Designing a minibinder against an ASCH domain-containing protein

A tryptophan in a loop, with a phenylalanine two places along, was the landmark of the site chosen on this target, an ASCH domain-containing protein from Actinomycetota. The site also took in strands, other loops and a helical stretch. The starting design was a 93-residue minibinder that met this surface with two helices.

Target sequence, possibly one domain of the full protein: MPRLMSVAFTEDAVRNRTKTVTRRKGWTFLKPGDRLTLCRKVMGRKPGEPLVRVAEVEVVEVWREPLGMVLPSWGRRKYGEAEMTREGFPGLEPAEFVRRYFTEAQGMTENDTVTRIEWRFLDEPAA

Starting binder sequence: HKEEIEFLKKKKKMYMKVYRMLNKVEDKLEDKFKKAEEKGDKDSDKEIEILEKLLEILHAFAMILLGIIVRLSDMIRELKEEESSDDEEEENQ

Co-folded model of the target and the binder:
Amino acid sequence: MPRLMSVAFTEDAVRNRTKTVTRRKGWTFLKPGDRLTLCRKVMGRKPGEPLVRVAEVEVVEVWREPLGMVLPSWGRRKYGEAEMTREGFPGLEPAEFVRRYFTEAQGMTENDTVTRIEWRFLDEPAA
Amino acid sequence: HKEEIEFLKKKKKMYMKVYRMLNKVEDKLEDKFKKAEEKGDKDSDKEIEILEKLLEILHAFAMILLGIIVRLSDMIRELKEEESSDDEEEENQ
């Protein structure tokens, strides 16, 4: 049975099947082969508001890595740039990605670990 | 606009407190999940299933809070940039 995962900031990149990686603080129980339904909003819907399913995916890789692995200051410039595209933020500076979504919002530092989840899409992009 | 920035900061601090409380609950459940996996006996299988469902629900709630916090952070930054427009004026002459 697929698990439901919210995609709050990258719905368009999921909808067009260009986002293949997400970084989450939790989800440590997830394993390769697990199925996810990526949704606009899993919880907090108004009465009568339907669950909007954006994509069906299969987890292909899961690992824990320090948040700083995407930063040029850690010597990983090419990795960080490619990861921004996989995260659904093509061209975004990795330092800005970290600052906006993790440091400022979650109080994390570059040495804190996250769960890096990579998936493949099981369905075709919708029109 | 200083009053608006302070209002938004106070609101953001409130949501961050709730987010941190939720994280603590998630951490406790994750610890229970890891211990149940290590045991690996028949009684632990049902506990594992329940914990995964609970964590999935809590992660969804955490995502709502995170979305609100990021939006508030963006609003604060935008208002601060409006106050700093004199730097752009120096560049333009």
């Amino acid at each position: 049975m697929p698990r439901l995962m919210s995609v709050a900031f990258t719905e368009d990149a999921v909808r067009n099947r260009t986002k293949t990686v997400t970084r989450r603080k939790g989800w440590t129980f997830l394993k390769p082969g697990d199925r996810l339904t990526l949704c606009r909003k899993v919880m907090g819907r108004k009465p009568g508001e339907p669950l909007v399913r954006v994509a069906e995916v299969e987890v292909v890789e899961v690992w824990r890595e320090p948040l700083g692995m995407v930063l040029p200051s850690w010597g990983r410039r090419k990795y960080g740039e490619a990861e921004m595209t996989r995260e659904g933020f093509p061209g975004l500076e990795p330092a800005e990605f970290v600052r906006r979504y993790f440091t400022e919002a979650q109080g994390m530092t570059e040495n804190d670990t996250v769960t890096r989840i990579e998936w493949r899409f099981l369905d075709e992009p919708a029109a | 606009h200083k009053e608006e920035i302070e209002f938004l900061k106070k609101k953001k601090k409130m949501y961050m407190k709730v987010y941190r409380m939720l994280n603590k609950v998630e951490d406790k459940l994750e610890d229970k999940f890891k211990k149940a996996e290590e045991k690996g006996d028949k009684d632990s299988d049902k506990e594992i299933e329940i914990l995964e469902k609970l964590l999935e629900i809590l992660h969804a709630f955490a995502m709502i809070l995170l979305g609100i916090i990021v939006r508030l952070s963006d609003m604060i930054r935008e208002l601060k940039e409006e106050e700093s427009s004199d730097d752009e004026e120096e560049e333009n002459q």

Every structure described here, and every gain, loss or tie in binding, was computed rather than measured. Each variant carried one or more substitutions in the binder and was compared with the template, meaning the best design up to that point.

Variant 1. With Met63 changed to Leu, predicted affinity fell sharply, and the starting design remained the template. Met63, on the binder's second helix, had lain against the target's Ser6, Ala8 and Arg24. Leucine kept Ser6 and Ala8 but touched Val7 in place of Arg24, and the binder's Glu56 lost its hydrogen bond to the backbone of the target's Leu4. The two side chains are similarly hydrophobic, so the likely difference was shape: a branched leucine may have fitted poorly where a slender, flexible methionine could adapt.

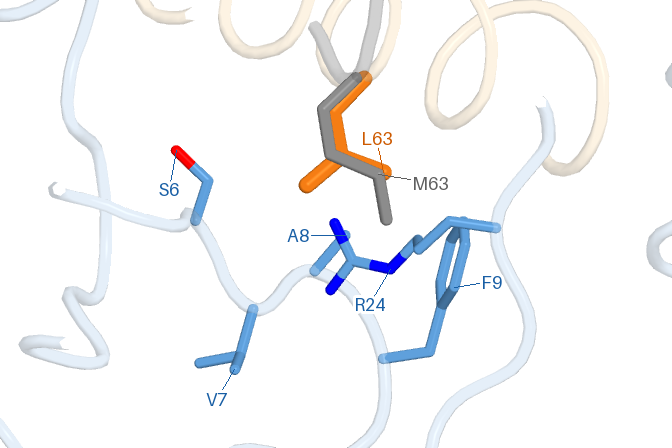
Met63 to Leu beside the target's Ser6, Val7, Ala8, Phe9 and Arg24, with the old side chain in gray, the new one in orange and target residues in blue. In every panel, a dashed line is a polar contact in that particular model; only those that persist from model to model count as bonds in the text.

Variant 2. Changing Arg20 to Lys gave a binder predicted to be tighter, and it became the template. Neither residue at this first-helix position made steady contact with the target, and both are positively charged. The new contact lay elsewhere, a hydrogen bond from the binder's Lys12 to the backbone of the target's Glu104. Any benefit was probably indirect, and the contacts did not show how it arose.

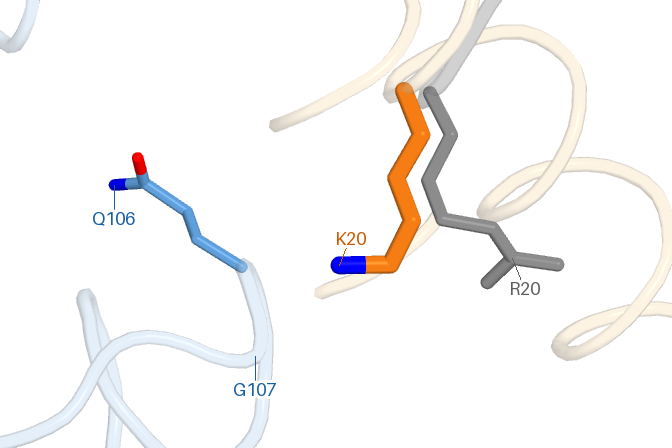
Arg20 to Lys, with the target's Gln106 and Gly107.

Variant 3. Following Tyr19 to Phe, His59 to Tyr and Ala60 to Arg, the target was expected to be bound far more weakly than by the template. On the first helix, Phe19 still rested on the target's Gln106 but lacked the hydroxyl that had hydrogen-bonded to it. On the second, Tyr59 kept the histidine's hydrogen bond to the backbone of the target's Trp27 and also reached Phe29. Arg60 put a long, charged side chain against the target's nonpolar Val42 and Met43, where alanine had sat. The lost bond and the misplaced charge were both plausible costs, but this variant could not separate them.

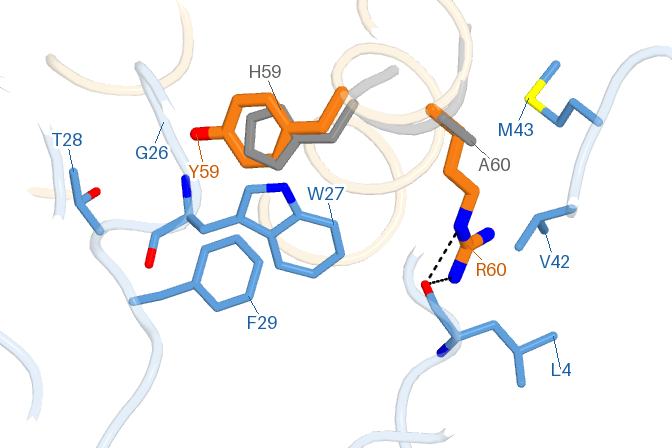
His59 to Tyr and Ala60 to Arg, with target residues including Trp27, Phe29, Val42 and Met43.

Variant 4. The His59 to Leu substitution hurt predicted binding and was dropped. Histidine had lain against the target's Gly26 and Trp27 while hydrogen-bonding to the Trp27 backbone. Leucine touched Trp27 and Phe29, but its side chain could form no hydrogen bond. Although the binder's Glu30 picked up a bond to that backbone, its Glu56 lost a salt bridge to the target's Arg3. The result suggested that this loop, for all its aromatic side chains, was better served by a polar partner at position 59.

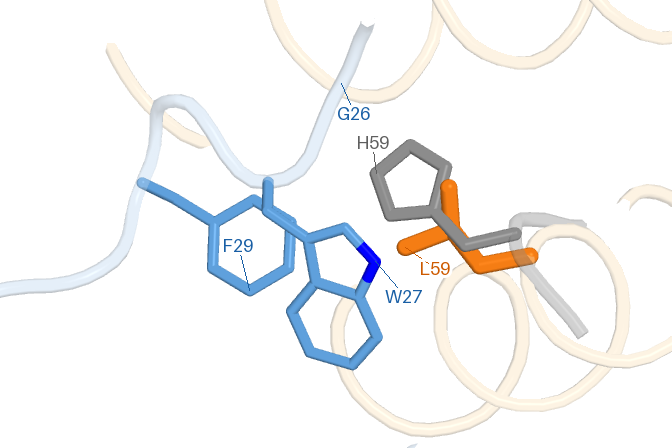
His59 to Leu, with the target's Gly26, Trp27 and Phe29.

Variant 5. The binder bearing Leu66 to Met was predicted to engage the target much less tightly than the template did. Leu66, on the second helix, had nestled among the target's Phe9, Ala105 and Gln106. The variant could not be placed on the target with confidence, so its contacts were unknown. Perhaps the compact branch of leucine filled this spot better than a longer, more mobile chain.

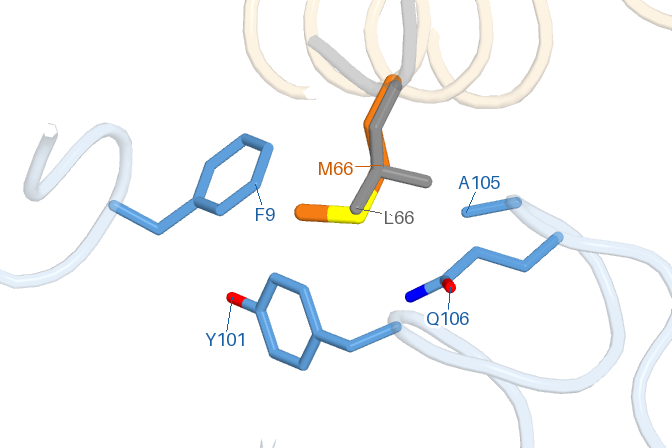
Leu66 to Met, with the target's Phe9, Tyr101, Ala105 and Gln106.

Variant 6. Asp27 to Glu, Glu37 to Val and Ile69 to Asn together brought a steep decline in computed affinity. In the template, the binder's Asp27 and Glu37, both on the first helix, had formed salt bridges with the target's Lys25 and Lys31, respectively, while Ile69 on the second helix had touched its Ala105. The substitutions lengthened one acid, removed the other and made a hydrophobic contact polar. No reliable binding arrangement emerged, and no single substitution could be blamed.

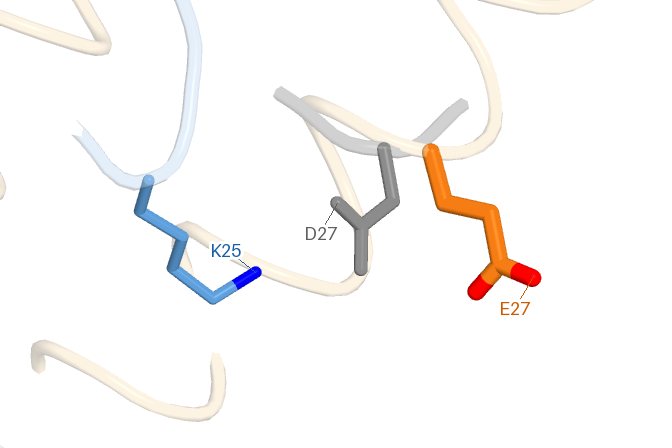
Asp27 to Glu near the target's Lys25, with the variant laid onto the earlier design's pose.

Variant 7. With Glu30 to Phe, Phe33 to Trp and Arg77 to Met, predicted affinity decreased greatly. On the first helix, Glu30 had hydrogen-bonded to the target's Thr28 and Phe33 had leaned on its Phe29. On the second, Arg77 had formed a salt bridge with the target's Glu104. The variant gave up those polar groups and added bulk beside the tryptophan loop. Either might have mattered, but its position on the target was too uncertain to tell.

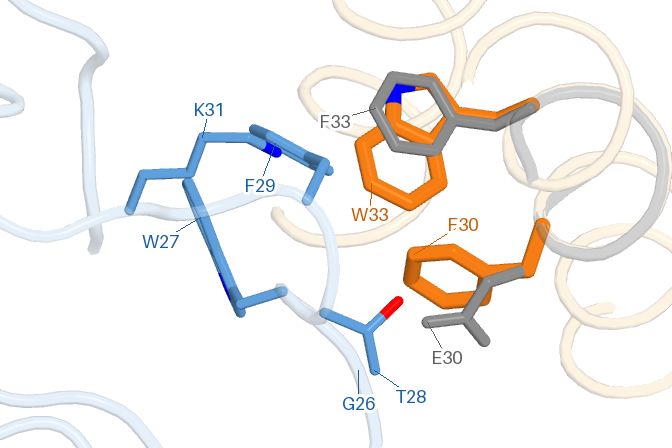
Phe33 to Trp and Glu30 to Phe near the target's Trp27, Thr28 and Phe29, with the variant laid onto the earlier design's pose.

Variant 8. Tyr19 to Phe, this time alone, yielded a binder modelled as far looser than the template. The ring stayed against the target's Gln106, but the hydrogen bond disappeared, and the binder's Leu66 lost touch with the target's Ala105. Because the two residues differ only by a hydroxyl, that bond was probably an important anchor. This substitution could have accounted for the decline in variant 3, although that did not clear the other two.

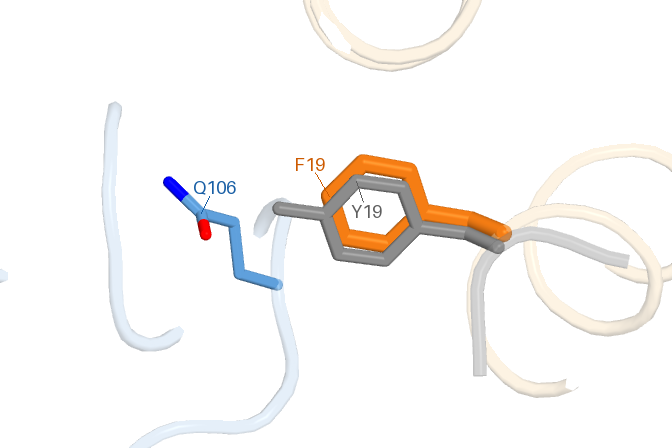
Tyr19 to Phe, with the target's Gln106.

Variant 9. After Arg77 was changed to Phe, the target was predicted to be held much more weakly. Arginine had been in a mixed environment, close to the like charge of the target's Arg99 but paired with its Glu104. Phenylalanine escaped the repulsion yet made no steady contact. The binder's Lys12 switched from the Glu104 backbone to a salt bridge with that residue, and its Glu56 lost the salt bridge to the target's Arg3. Apparently the arginine's attraction had been worth more than its repulsion cost.

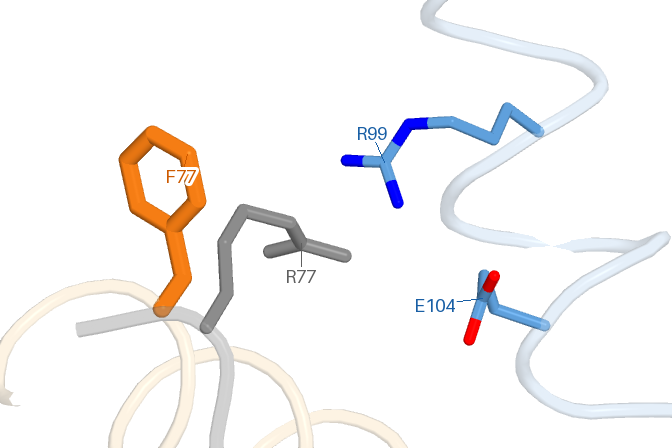
Arg77 to Phe, with the target's Arg99 and Glu104.

Variant 10. The Glu37 to Tyr substitution was computed to harm binding severely. It replaced the acid that had paired with the target's Lys31 with a large, neutral ring, and the complex could no longer be modelled with confidence. Variant 6 had also removed this acid and fared similarly, which was consistent with the salt bridge helping to hold the first helix in place.

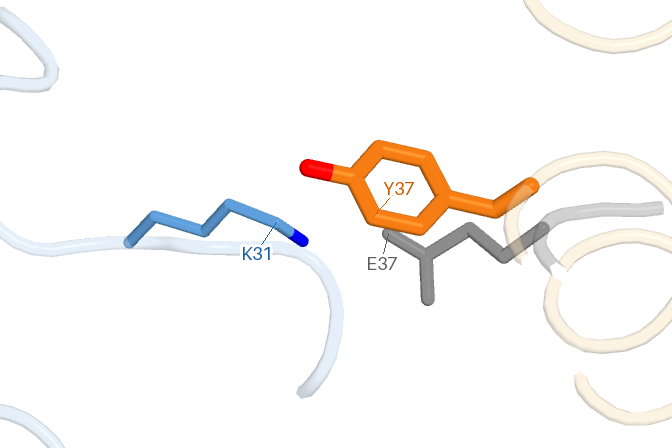
Glu37 to Tyr near the target's Lys31, with the variant laid onto the earlier design's pose.

Variant 11. A binder carrying Arg77 to Pro was expected to grip the target far less tightly than the template. Like methionine and phenylalanine before it, proline could not form the salt bridge to the target's Glu104. It also lacks the backbone NH that a helix needs, so it may have distorted the second helix. The prediction gave no dependable placement in which to check this.

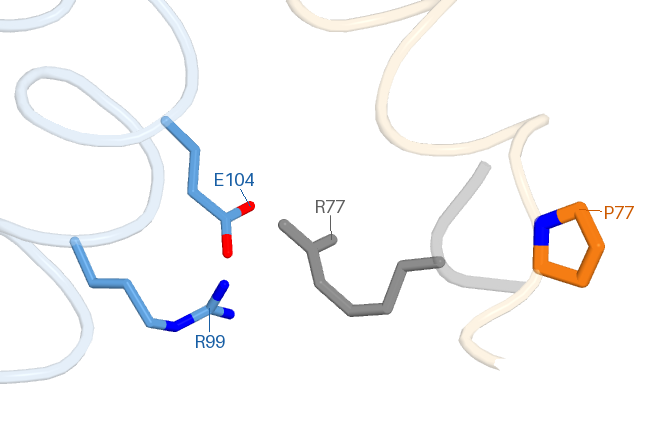
Arg77 to Pro, with the target's Arg99 and Glu104.

Variant 12. Phe33 to Ile marked a large predicted decline from the template. The binder's ring had rested against the target's Phe29, and with isoleucine no convincing complex was found. Isoleucine is hydrophobic too, but shorter and without a flat face. Since the larger tryptophan had also been part of a much weaker variant, the position may have needed a ring of about phenylalanine's size.

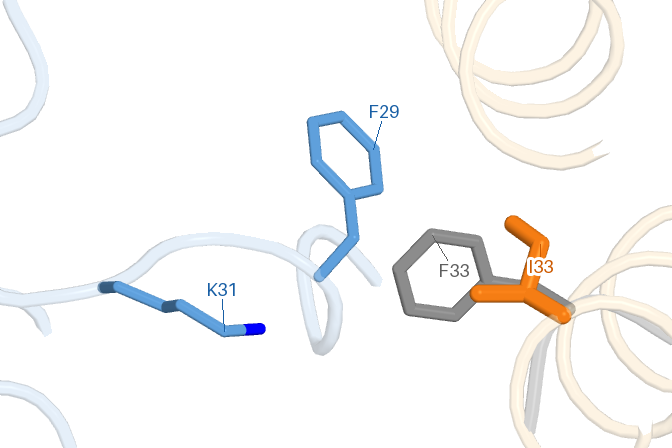
Phe33 to Ile near the target's Phe29 and Lys31, with the variant laid onto the earlier design's pose.

Variant 13. With Lys53 to Ala, His59 to Glu and Gly67 to Glu, all on the second helix, predicted affinity increased, and this variant became the template. Position 53 only grazed the target's Arg3 before and after, though alanine removed a positive charge near it. Glu59 kept the hydrogen bond to the backbone of the target's Trp27 and gained another to that residue, in keeping with the polar preference suggested by variant 4. Glu67 lay against the target's Ala8 and Phe9, where glycine had hardly reached Phe9, and glutamate also suits a helix better. The binder's Phe61 gained contact with the target's Met43, while its Leu66 lost Phe9 and Ala105. Any of the substitutions could have contributed to the net gain.

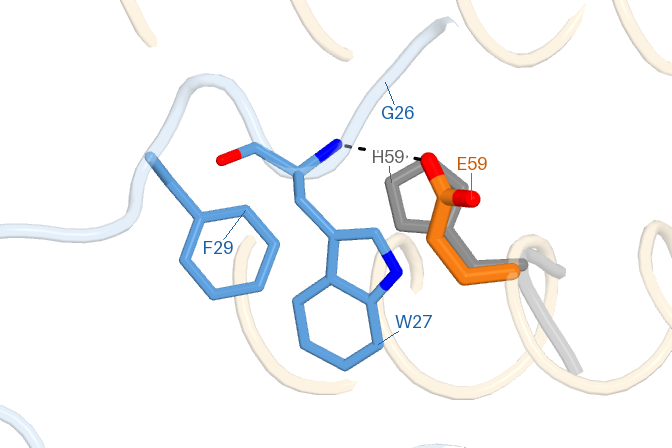
His59 to Glu, with the target's Gly26, Trp27 and Phe29.

Variant 14. Changing Glu49 to Asp left the binder predicted to be on par with the template, which was retained. Neither acid at this second-helix position made steady contact with the target. Shortening a side chain away from the interface while keeping its charge presumably gave the target little to sense.

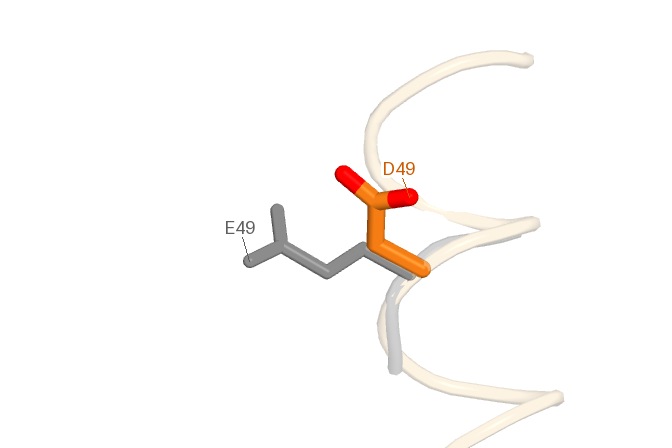
Glu49 to Asp, with no target residue close enough to be drawn.

Variant 15. Following Ser73 to Ala, the target was expected to be bound about as well as before, and the template stood. Serine, on the second helix, had touched the target's Glu104 without hydrogen-bonding to it, and alanine only brushed that residue. Unlike the hydroxyl of the binder's Tyr19, this one seemed dispensable.

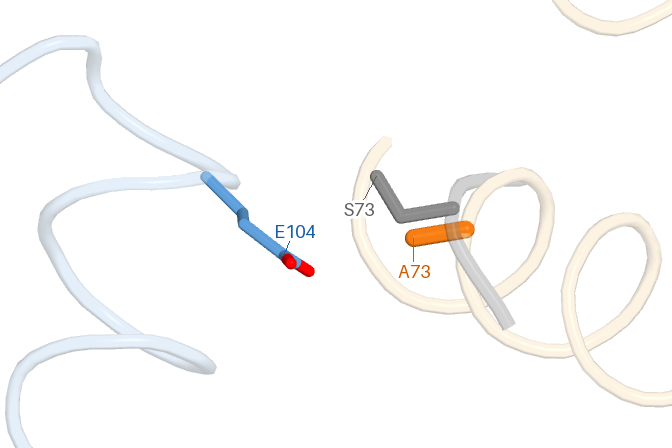
Ser73 to Ala, with the target's Glu104.

Variant 16. Glu26 to Gln, Glu52 to Thr and Glu81 to Lys were together neutral for predicted binding and were not carried forward. Position 26, on the first helix, lost a faint contact with the target's Gly26 and Trp27, while position 81, on the second, made no steady contact either way. Thr52, also on the second helix, stayed against the target's Arg3 and Phe29 without the salt bridge to Arg3. The binder's Asp27 lost its pairing with the target's Lys25, and its Glu59 traded the Trp27 backbone bond for a salt bridge with the target's Arg24. Either the lost contacts mattered little or the new one offset them.

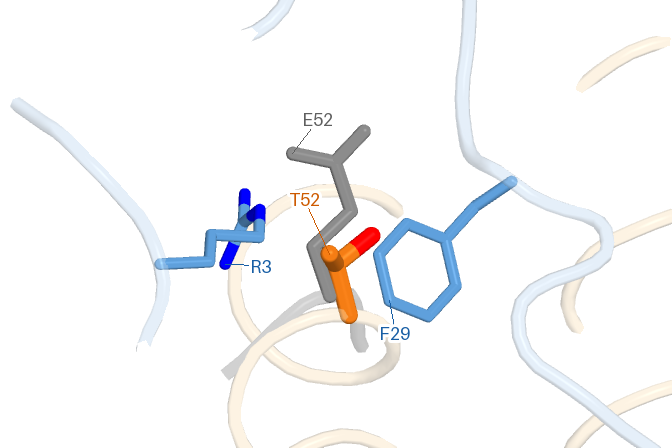
Glu52 to Thr, with the target's Arg3 and Phe29.

Variant 17. The binder bearing Ala60 to Phe was predicted to engage the target less tightly than the template did. Alanine had fitted against the target's Val42 and Met43, whereas the ring lay against its Leu4, Met5, Ser6 and Leu51. Some contacts were gained elsewhere, but the binder's Glu59 lost a hydrogen bond to the target's Trp27, and its Phe61 lost touch with Met43. The bulk probably disturbed the seating of the second helix, as arginine may have done in variant 3. Touching more of the target did not guarantee a better fit.

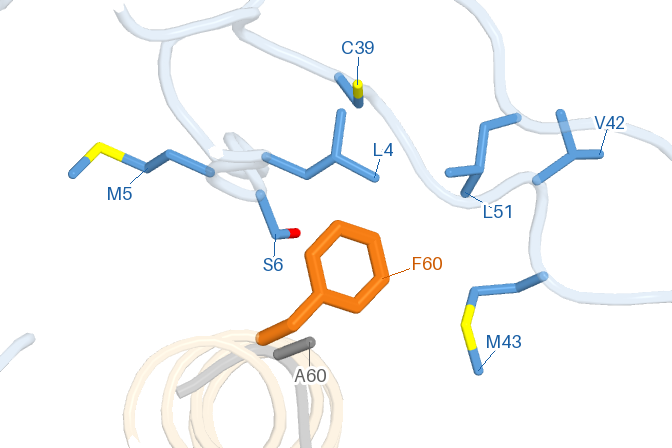
Ala60 to Phe, with target residues including Leu4, Met5, Ser6, Val42, Met43 and Leu51.

Variant 18. Met16 to Gly, Glu52 to His and Leu66 to Ala produced a large drop in computed affinity. Gly16 gave up light contacts with the target's Glu104, Ala105 and Gly107 and may have loosened the first helix. His52 offered the target's Arg3 a hydrogen bond in place of a salt bridge, and Ala66 scarcely reached Gln106, against which leucine had packed. The binder's Arg77 also lost its salt bridge to the target's Glu104. Since variant 16 had tolerated losing the acid at 52, the truncations were the likelier causes, though neither was tested alone.

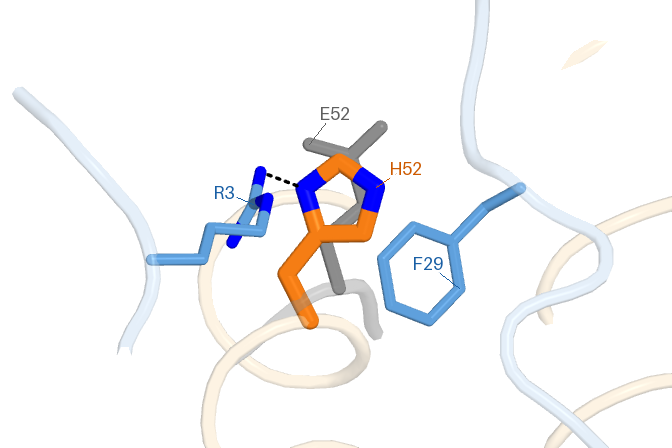
Glu52 to His, with the target's Arg3 and Phe29.

The best design overall was variant 13, which differed from the start by Arg20 to Lys, Lys53 to Ala, His59 to Glu and Gly67 to Glu. It was predicted to bind better than the starting design, and its interface was modelled with confidence.

Final binder sequence: HKEEIEFLKKKKKMYMKVYKMLNKVEDKLEDKFKKAEEKGDKDSDKEIEILEALLEILEAFAMILLEIIVRLSDMIRELKEEESSDDEEEENQ

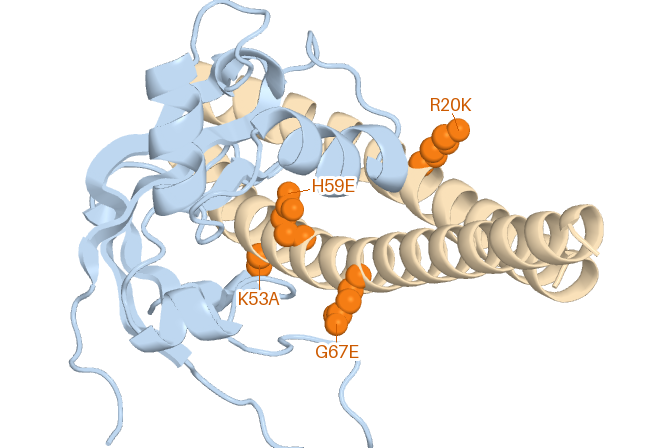
The whole final complex, with the target in pale blue, the binder in pale orange and the side chains that differ from the start as orange spheres.

On the binder's first helix, the predictions favored a tyrosine at 19 to hydrogen-bond with the target's Gln106, a phenylalanine at 33 against its Phe29, and an acid at 37 for its Lys31. On the second, they favored a hydrogen-bonding side chain at 59 for the target's Trp27, a small residue at 60 against its Val42 and Met43, methionine at 63 over its Ser6 and Ala8, leucine at 66 beside its Gln106, and arginine at 77 for its Glu104. Glutamate at 59 and 67 and alanine at 53 were supported only as a set, and lysine at 20 seemed to help indirectly. Binder positions 49 and 73 accepted conservative substitutions, while 26, 52 and 81 tolerated a joint change. The predictions argued against removing the polar groups at 19, 37, 59 and 77, crowding position 60, or assuming that one hydrophobic side chain could stand in for another at 33, 63 and 66.